# Changing a nanobody against arginine--tRNA ligase

The target is arginine--tRNA ligase from Bacteroidota, possibly a single domain of it: MAAKEKSLIKLLYDYPTTVELAAQNLSPAMIANYVYDLAKEFNQFYQEITILKEEDSGKRTFRLALSEFTGNTIKSAMALLGIEVPERM

The starting nanobody, numbered sequentially along the chain: QVQLQESGGGLVQAGGSLRLSCTVSGRTSDIIAMGWFRQAAGKGREFVAAMYWDGGSTYHTDSVKGRFTISKDSAKNTMYLQMNSLKPEDTAVYYCAHIFFLNLGTGELLVDNWGQGTQVTVSS

Here is the predicted structure of the unmutated complex.
Amino acid sequence: MAAKEKSLIKLLYDYPTTVELAAQNLSPAMIANYVYDLAKEFNQFYQEITILKEEDSGKRTFRLALSEFTGNTIKSAMALLGIEVPERM
Amino acid sequence: QVQLQESGGGLVQAGGSLRLSCTVSGRTSDIIAMGWFRQAAGKGREFVAAMYWDGGSTYHTDSVKGRFTISKDSAKNTMYLQMNSLKPEDTAVYYCAHIFFLNLGTGELLVDNWGQGTQVTVSS
């Protein structure tokens, strides 16, 4: 597993804990910071690991699923902030 | 945090060319991605093209691929859309956008700031 995949997965794993801490601290800023950190980590992952050029179908499928999970997590976090966002290109 | 200003729109005959500019100011050190969208009268805003600011990777919607090219000049903090072989169907208000999340695997993107738009009119 690539180092950027591991870093992205770790940040995604931390999402429920981040939400709990933000609620305990009454801090929407913690959610906002998490969103930008996750977006930044995803953009670095994408630029270093070219999903559409991966020849191993198992790795390509996993990386696309990881991309989808990241998008869903960001949308969930944005909803907690009360922000609705566009979903498509 | 960033401020976006489009220019370069206008009236052009079908088959002609225009180059749109988007000057980016304010807090520009954290730009992740930038893009162009357009909105024809009576329709929703649609994606045209995007690029990662740091890596230079670019992406275009199918209807403009081969005709439109997104690019940038980092020294000027300016993004461009070169539009060639223009068609009446390209008539729209064009918006530049700061994209803080760009996922080409799913087709999802998130915009946190828009320019005010520049009109492009292509006559037949």

All structures and outcomes here come from computer predictions, and none is measured.

1. For the Ile32His mutant, predicted binding affinity declines. The binder's Ile32, in the CDR1 loop, rests against target Asn43. Histidine puts a polar ring in place of a branched hydrocarbon, but the mutant cannot be placed reliably on the target, so the cause is unclear. The starting design remains the parent sequence, on which the next change is made.

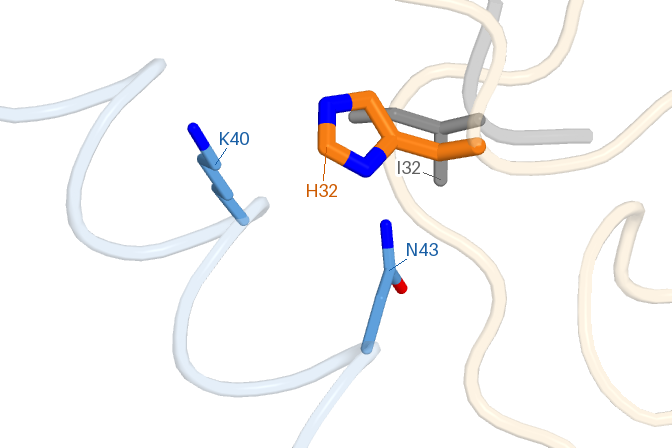
Ile32His beside target Lys40 and Asn43, with the old side chain in gray, the new one in orange and target residues in blue. Each close-up shows one of several predicted models, with close polar atoms joined by dashes; the discussion ignores those that don't recur across predictions.

2. The Leu110Ile mutant, changed in CDR3, is predicted to perform on par with the parent sequence. Leucine only grazes target Ile74 and Pro86, and isoleucine grazes just Ile74. With so little contact, a hydrophobic side chain of the same size probably serves equally well. Leucine stays.

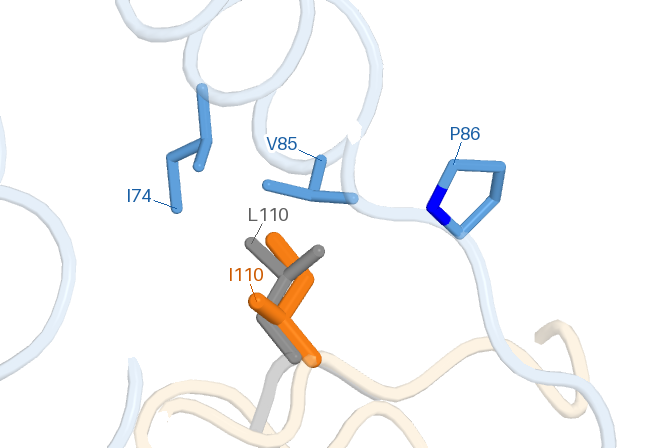
Leu110Ile with target Ile74, Val85 and Pro86.

3. With Tyr52Arg in CDR2 and Phe100Tyr in CDR3, the binder is expected to bind far worse. In the parent sequence, Tyr52 lies against target Tyr46 and Gln47, and Phe100 against target Tyr36 and Ala39. One change adds a positive charge and the other a hydroxyl. The mutant has no dependable modelled pose, and the blame cannot be divided. Both changes are dropped.

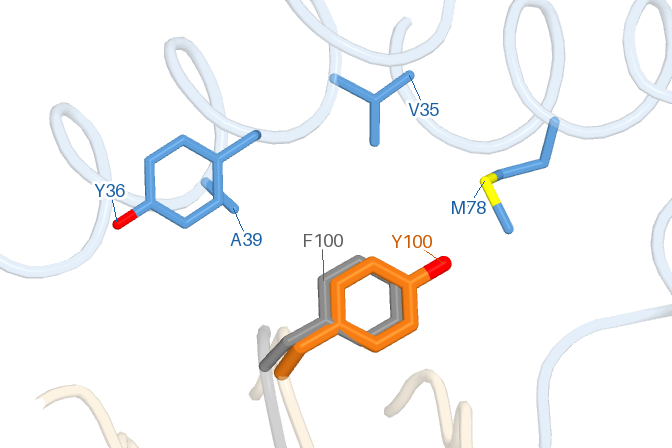
Phe100Tyr with target Val35, Tyr36, Ala39 and Met78.

4. For the Asp112Trp mutant, in CDR3, computed affinity holds steady. Aspartate's hydrogen bond to target Tyr36 gives way to tryptophan packing against target Met78, while the binder's Phe100 loses its own contact with Tyr36. The gain and the losses may roughly cancel, and the parent sequence is unchanged.

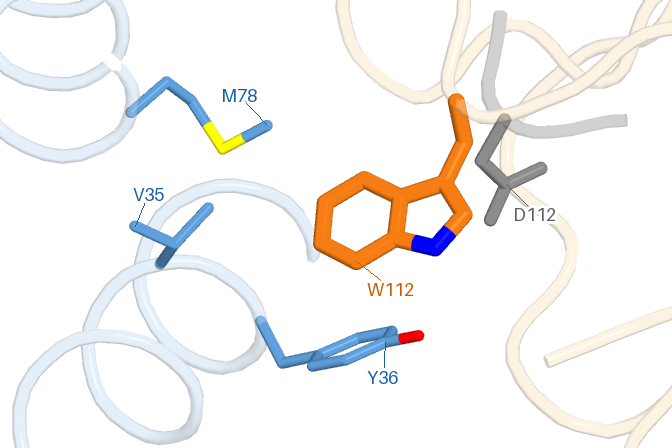
Asp112Trp with target Val35, Tyr36 and Met78.

5. The Phe100Leu mutant is predicted to perform far better than the parent sequence. Leucine keeps the contacts with target Tyr36 and Ala39 and adds Met78. CDR1 engages more too: binder Asp30 meets target Tyr36 and forms a salt bridge with Lys40, and binder Ile32 reaches Ala39. In exchange, binder Phe101 leaves Ala39, and binder Asn103 loses target Phe42 and a hydrogen bond to the Ser67 backbone. A smaller, nonaromatic side chain may let the loops settle better against the helices. Leu100 is carried forward.

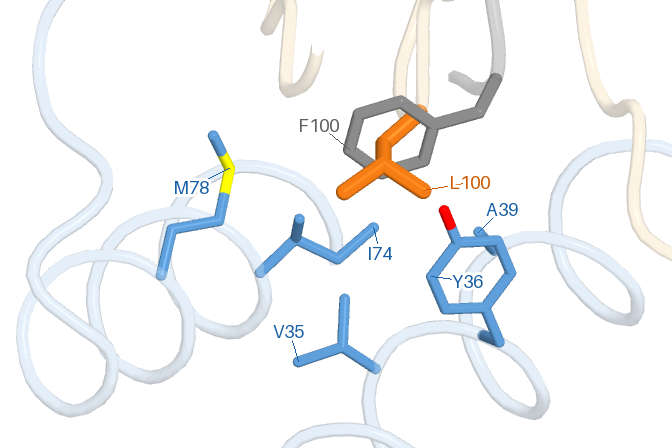
Phe100Leu among target Val35, Tyr36, Ala39, Ile74 and Met78.

6. With Gly105Ser in CDR3, the binder is expected to bind about the same. Glycine hardly meets target Tyr46, whereas serine hydrogen-bonds to it through both backbone and side chain. Such bonds may bring little net gain because they replace bonds to water. The change is not adopted.

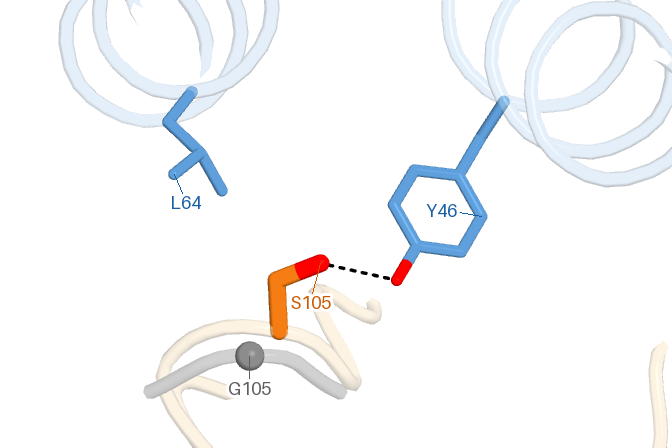
Gly105Ser with target Tyr46 and Leu64.

7. For Asp112Trp, now made alongside Leu100, predicted affinity improves. Aspartate hydrogen-bonds to target Tyr36 and touches Ile83. Tryptophan also bonds to Tyr36, and spreads its large ring across target Ala32, Val35, Tyr36, Met78, Leu81 and Ile83. Covering this hydrophobic patch apparently outweighs the loss of binder Leu100's contact with Met78 and of the links from binder Tyr52 and Asp54 to target Gln47. The same change is neutral alongside Phe100, so leucine may make room for the ring. Trp112 joins the parent sequence.

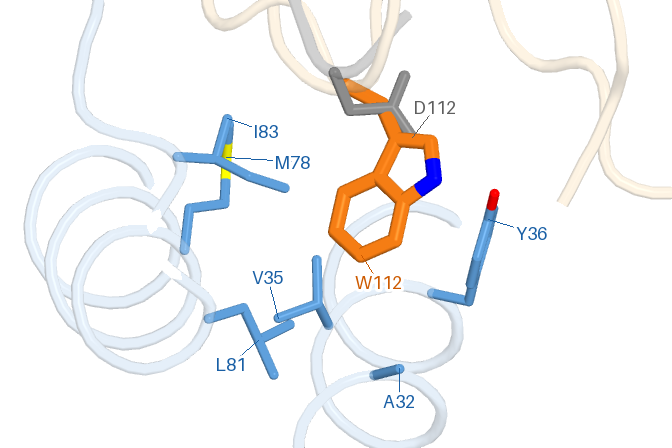
Asp112Trp among target Ala32, Val35, Tyr36, Met78, Leu81 and Ile83.

8. The Leu110Val mutant is predicted to perform worse than the parent sequence. Binder Leu110 is by now well seated against target Gly71, Ile74, Lys75, Met78 and Pro86. Valine keeps Ile74 and Met78 and picks up Val85 but loses the others, and binder Trp112 slips off target Val35. One carbon shorter, valine probably cannot span the site. Leucine is retained.

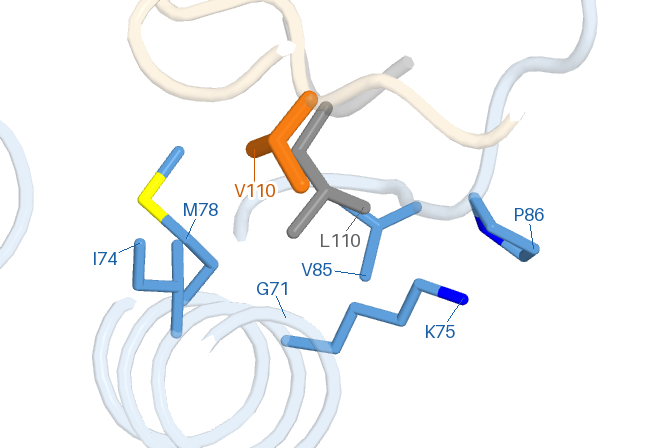
Leu110Val among target Gly71, Ile74, Lys75, Met78, Val85 and Pro86.

9. With Thr106Asp in CDR3, the binder is expected to bind far worse. Either residue makes a backbone hydrogen bond to target Arg88, so the local contacts do not explain the drop. Elsewhere, binder Phe101 loses target Thr70, and binder Leu104 loses its backbone hydrogen bond to target Tyr46. The new charge, or the loss of threonine's shape, may disturb the loop. Threonine stays.

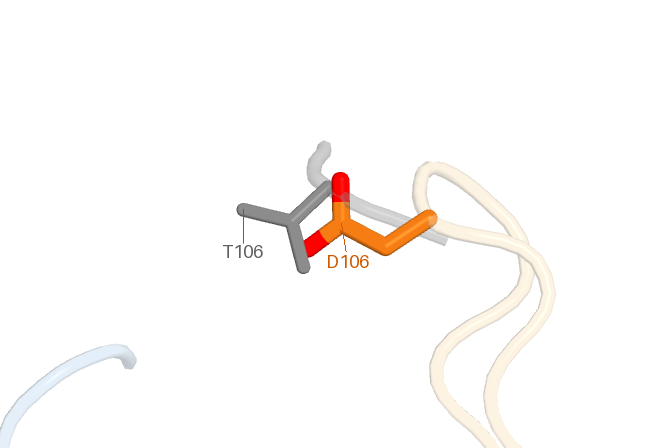
Thr106Asp, with no target residue near enough to be drawn.

10. For the Gly107Glu mutant, in CDR3, modelled affinity declines. The backbone-to-backbone hydrogen bond with target Met89 survives, and glutamate even adds packing against that residue, so the contacts offer no clear reason. Glycine may allow a backbone shape that is costly for other residues, or the charge may be unwelcome here. The change is discarded.

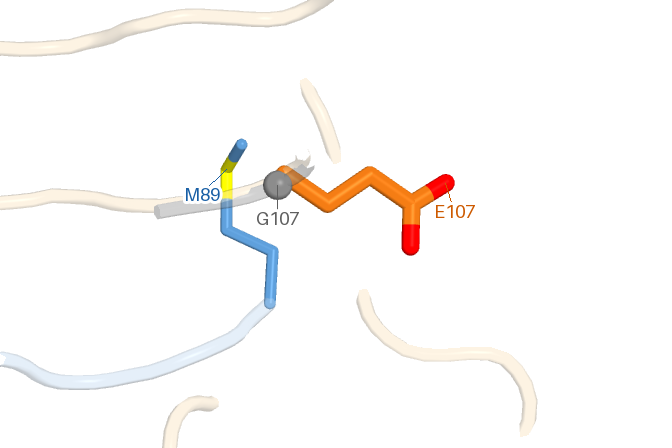
Gly107Glu beside target Met89.

11. The mutant combining Gly107Asn and Val111Ala in CDR3 is predicted to perform worse than the parent sequence. Like glutamate, asparagine keeps the backbone bond to target Met89 and leans against it. Binder Val111 skims target Met78, Ile83 and Glu87, and alanine only the first two. The binder gains contacts with target Ala39, Tyr46 and Gln47, but its Tyr59 leaves Met89. The result fits a preference for Gly107, though the alanine could contribute. Neither change is kept.

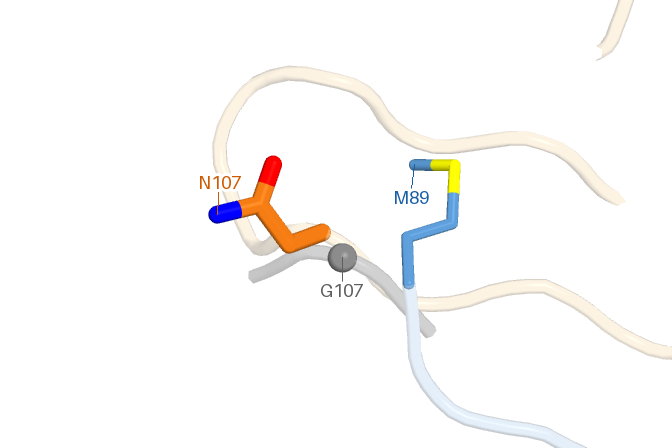
Gly107Asn beside target Met89.

12. With Tyr52Phe and Gly105Ser together, the binder is expected to bind better. Binder Tyr52 lightly touches target Asn43 and Tyr46, while phenylalanine, lacking the hydroxyl, brushes only Asn43. Serine keeps glycine's faint contact with Tyr46 and adds one with target Leu64. These small differences do not explain the gain. Serine alone is neutral in an earlier parent sequence, but that one lacks Trp112, so neither change can take sole credit. Both are carried forward.

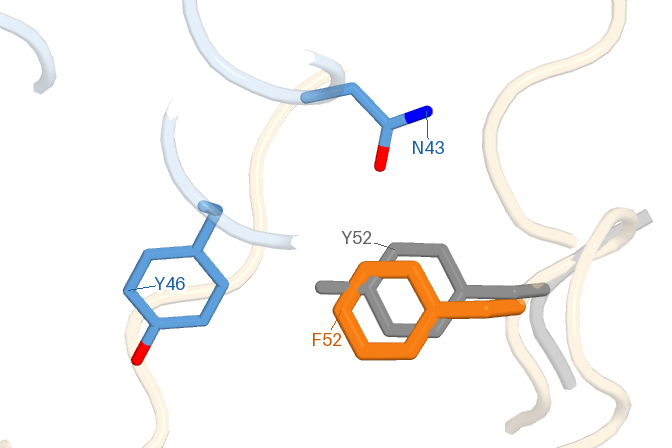
Tyr52Phe with target Asn43 and Tyr46.

13. For the Glu108Trp mutant, in CDR3, predicted affinity declines sharply. Glutamate forms a salt bridge with target Lys75 and rests on Pro86. Tryptophan gives up both for a contact with target Gly71, while binder Phe52 settles against target Asn43. The added bulk seems a poor substitute for the charge pair, and glutamate stays.

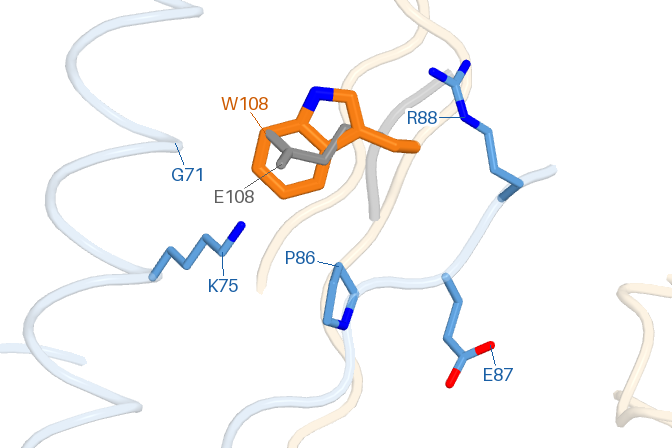
Glu108Trp among target Gly71, Lys75, Pro86, Glu87 and Arg88.

14. The mutant carrying Gly107Leu and Trp112Leu is predicted to perform far worse than the parent sequence. Binder Leu107 keeps the backbone bond to target Met89 and adds packing there. Leu112, however, only skims target Tyr36, Met78 and Ile83, in the patch tryptophan covers. Binder His98 also loses Tyr36, although Leu100 gains target Val35 and Ala39. Uncovering the patch is a likely cost, but losing the glycine may matter too. Both changes are dropped.

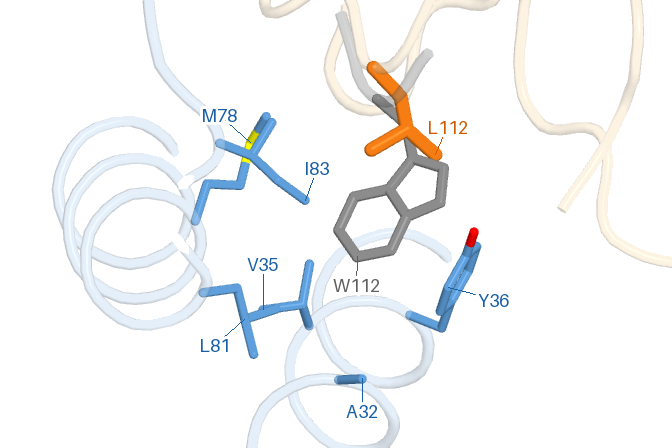
Trp112Leu among target Ala32, Val35, Tyr36, Met78, Leu81 and Ile83.

15. With Leu110Val, this time alongside Phe52 and Ser105, the binder is again expected to bind worse. Valine preserves leucine's contacts with target Ile74, Lys75 and Met78 but misses Pro86. New packing of binder Leu100 against target Ala39, and of binder Glu108 against Lys75, does not compensate. Both valine mutants lose Pro86, which suggests that reach matters. Leucine remains.

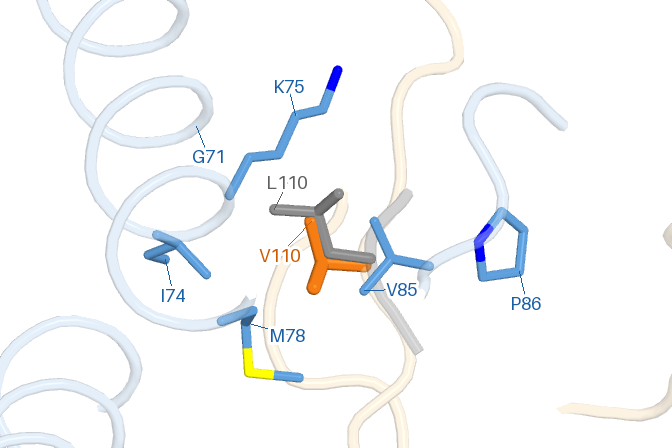
Leu110Val with target Gly71, Ile74, Lys75, Met78, Val85 and Pro86.

16. For the Leu110Gln mutant, computed affinity declines. Glutamine hydrogen-bonds to the backbone of target Gly71 and Lys75 and lies against Ile74, Lys75 and Val85, but gives up Met78 and Pro86. Binder Glu108 loses its salt bridge, while binder Asn103 gains a hydrogen bond to target Tyr46 and binder Leu109 meets Pro86. Length alone seems insufficient, probably because a polar amide suits this greasy site poorly. The change is not kept.

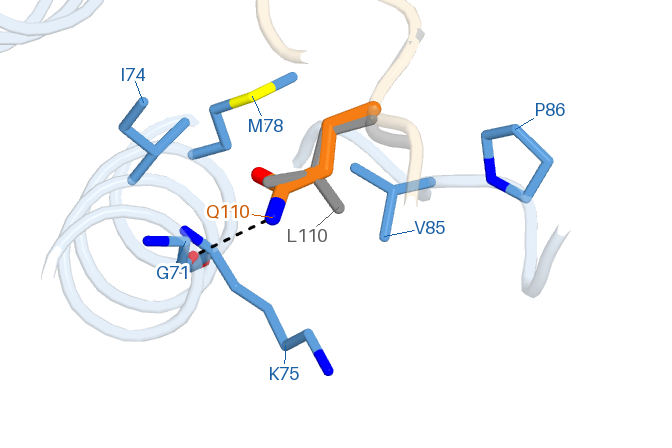
Leu110Gln among target Gly71, Ile74, Lys75, Met78, Val85 and Pro86.

17. The Leu100Tyr mutant is predicted to perform far worse than the parent sequence. Leucine sits against target Tyr36, whereas tyrosine meets Val35, Ile74 and Met78. Binder Asp30 gains hydrogen bonds to Tyr36 but loses its salt bridge with target Lys40, and binder His98 and Leu110 lose Tyr36 and Met78, respectively. As with phenylalanine, an aromatic ring here may keep other residues from seating well. Leucine stays.

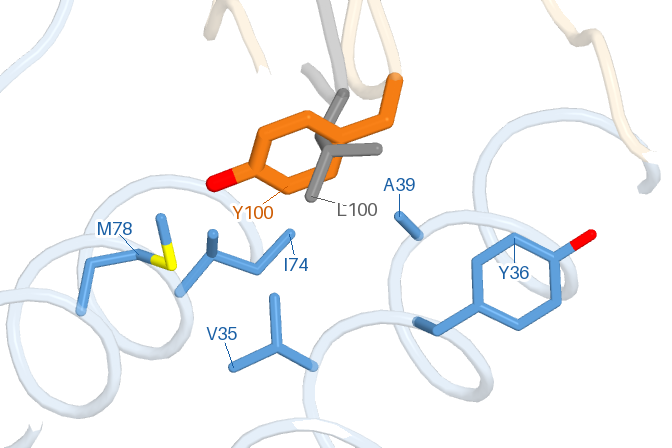
Leu100Tyr among target Val35, Tyr36, Ala39, Ile74 and Met78.

18. With Phe101Trp and Gly107Ile in CDR3, the binder is expected to bind far worse. Phenylalanine fits against target Phe42, Thr70, Gly71 and Ile74, and the larger tryptophan loses Thr70. Isoleucine touches target Met89 but lacks glycine's backbone bond to it. Binder Leu104's packing against target Tyr46 and binder Glu108's salt bridge also disappear. Extra bulk at either position could be distorting the loop, and neither change is retained.

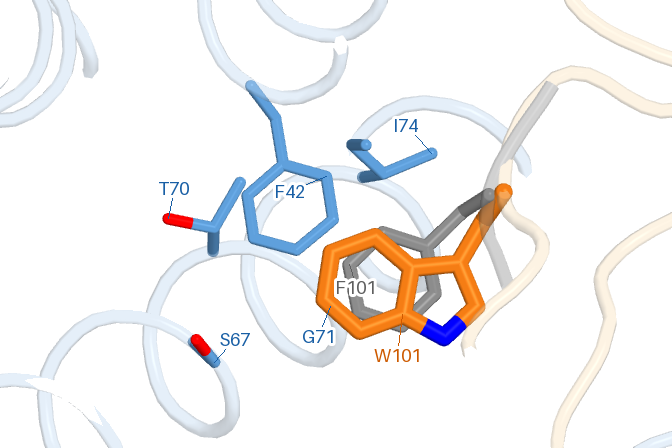
Phe101Trp among target Phe42, Ser67, Thr70, Gly71 and Ile74.

19. For the mutant with Asp54Asn and Phe101His, predicted affinity declines steeply. Binder residue 54, in CDR2, hardly reaches target Gln47 in either form. Histidine keeps target Phe42 and adds Tyr46 but leaves Thr70, Gly71 and Ile74, and binder Asp30 loses target Tyr36. The smaller, more polar ring is the likelier cause, although the changes are not tested separately. Both are discarded.

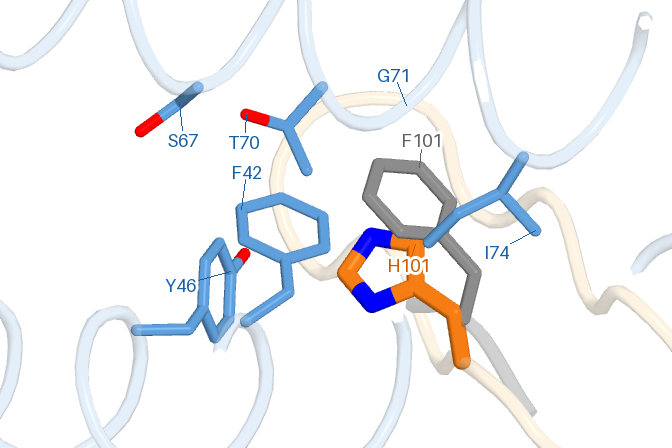
Phe101His among target Phe42, Tyr46, Ser67, Thr70, Gly71 and Ile74.

The best design overall carries Tyr52Phe, Phe100Leu, Gly105Ser and Asp112Trp. It has a confidently modelled interface and is predicted to bind far better than the starting nanobody.

Its sequence is: QVQLQESGGGLVQAGGSLRLSCTVSGRTSDIIAMGWFRQAAGKGREFVAAMFWDGGSTYHTDSVKGRFTISKDSAKNTMYLQMNSLKPEDTAVYYCAHILFLNLSTGELLVWNWGQGTQVTVSS

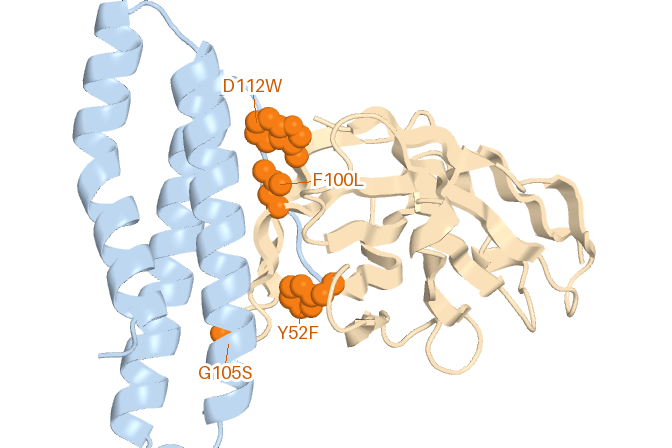
The whole final complex, with the target in pale blue, the binder in pale orange and the side chains that differ from the start as orange spheres.

Against this target, the predictions favor a CDR3 with hydrophobic side chains sized to each site. They prefer leucine at binder position 100, beside target Tyr36. With that leucine present, they favor tryptophan at 112 to cover the patch around target Val35, Met78, Leu81 and Ile83. Binder Phe101 appears well matched to target Phe42, Thr70, Gly71 and Ile74, and binder Leu110 reaches from target Ile74 and Met78 across to Pro86.

Around this core, the favored design pairs the acidic Glu108 and Asp30 with target Lys75 and Lys40, respectively. It holds the target's terminal loop through backbone hydrogen bonds from Gly107 to target Met89 and from Leu109 to target Glu87, with binder Phe47, Tyr59, Leu102 and Leu104 gathered around Met89. Phe52 and Ser105 are favored as a pair, for reasons the contacts leave open.

The predictions argue against aromatic rings at binder position 100, valine or glutamine at 110, aspartate at 106 and tryptophan at 108. Every mutant that replaces Gly107, Phe101 or Trp112 also fares worse, though mostly in the company of a second change. Extra contacts alone are a poor guide, since several mutants add packing or hydrogen bonds without any gain in predicted binding.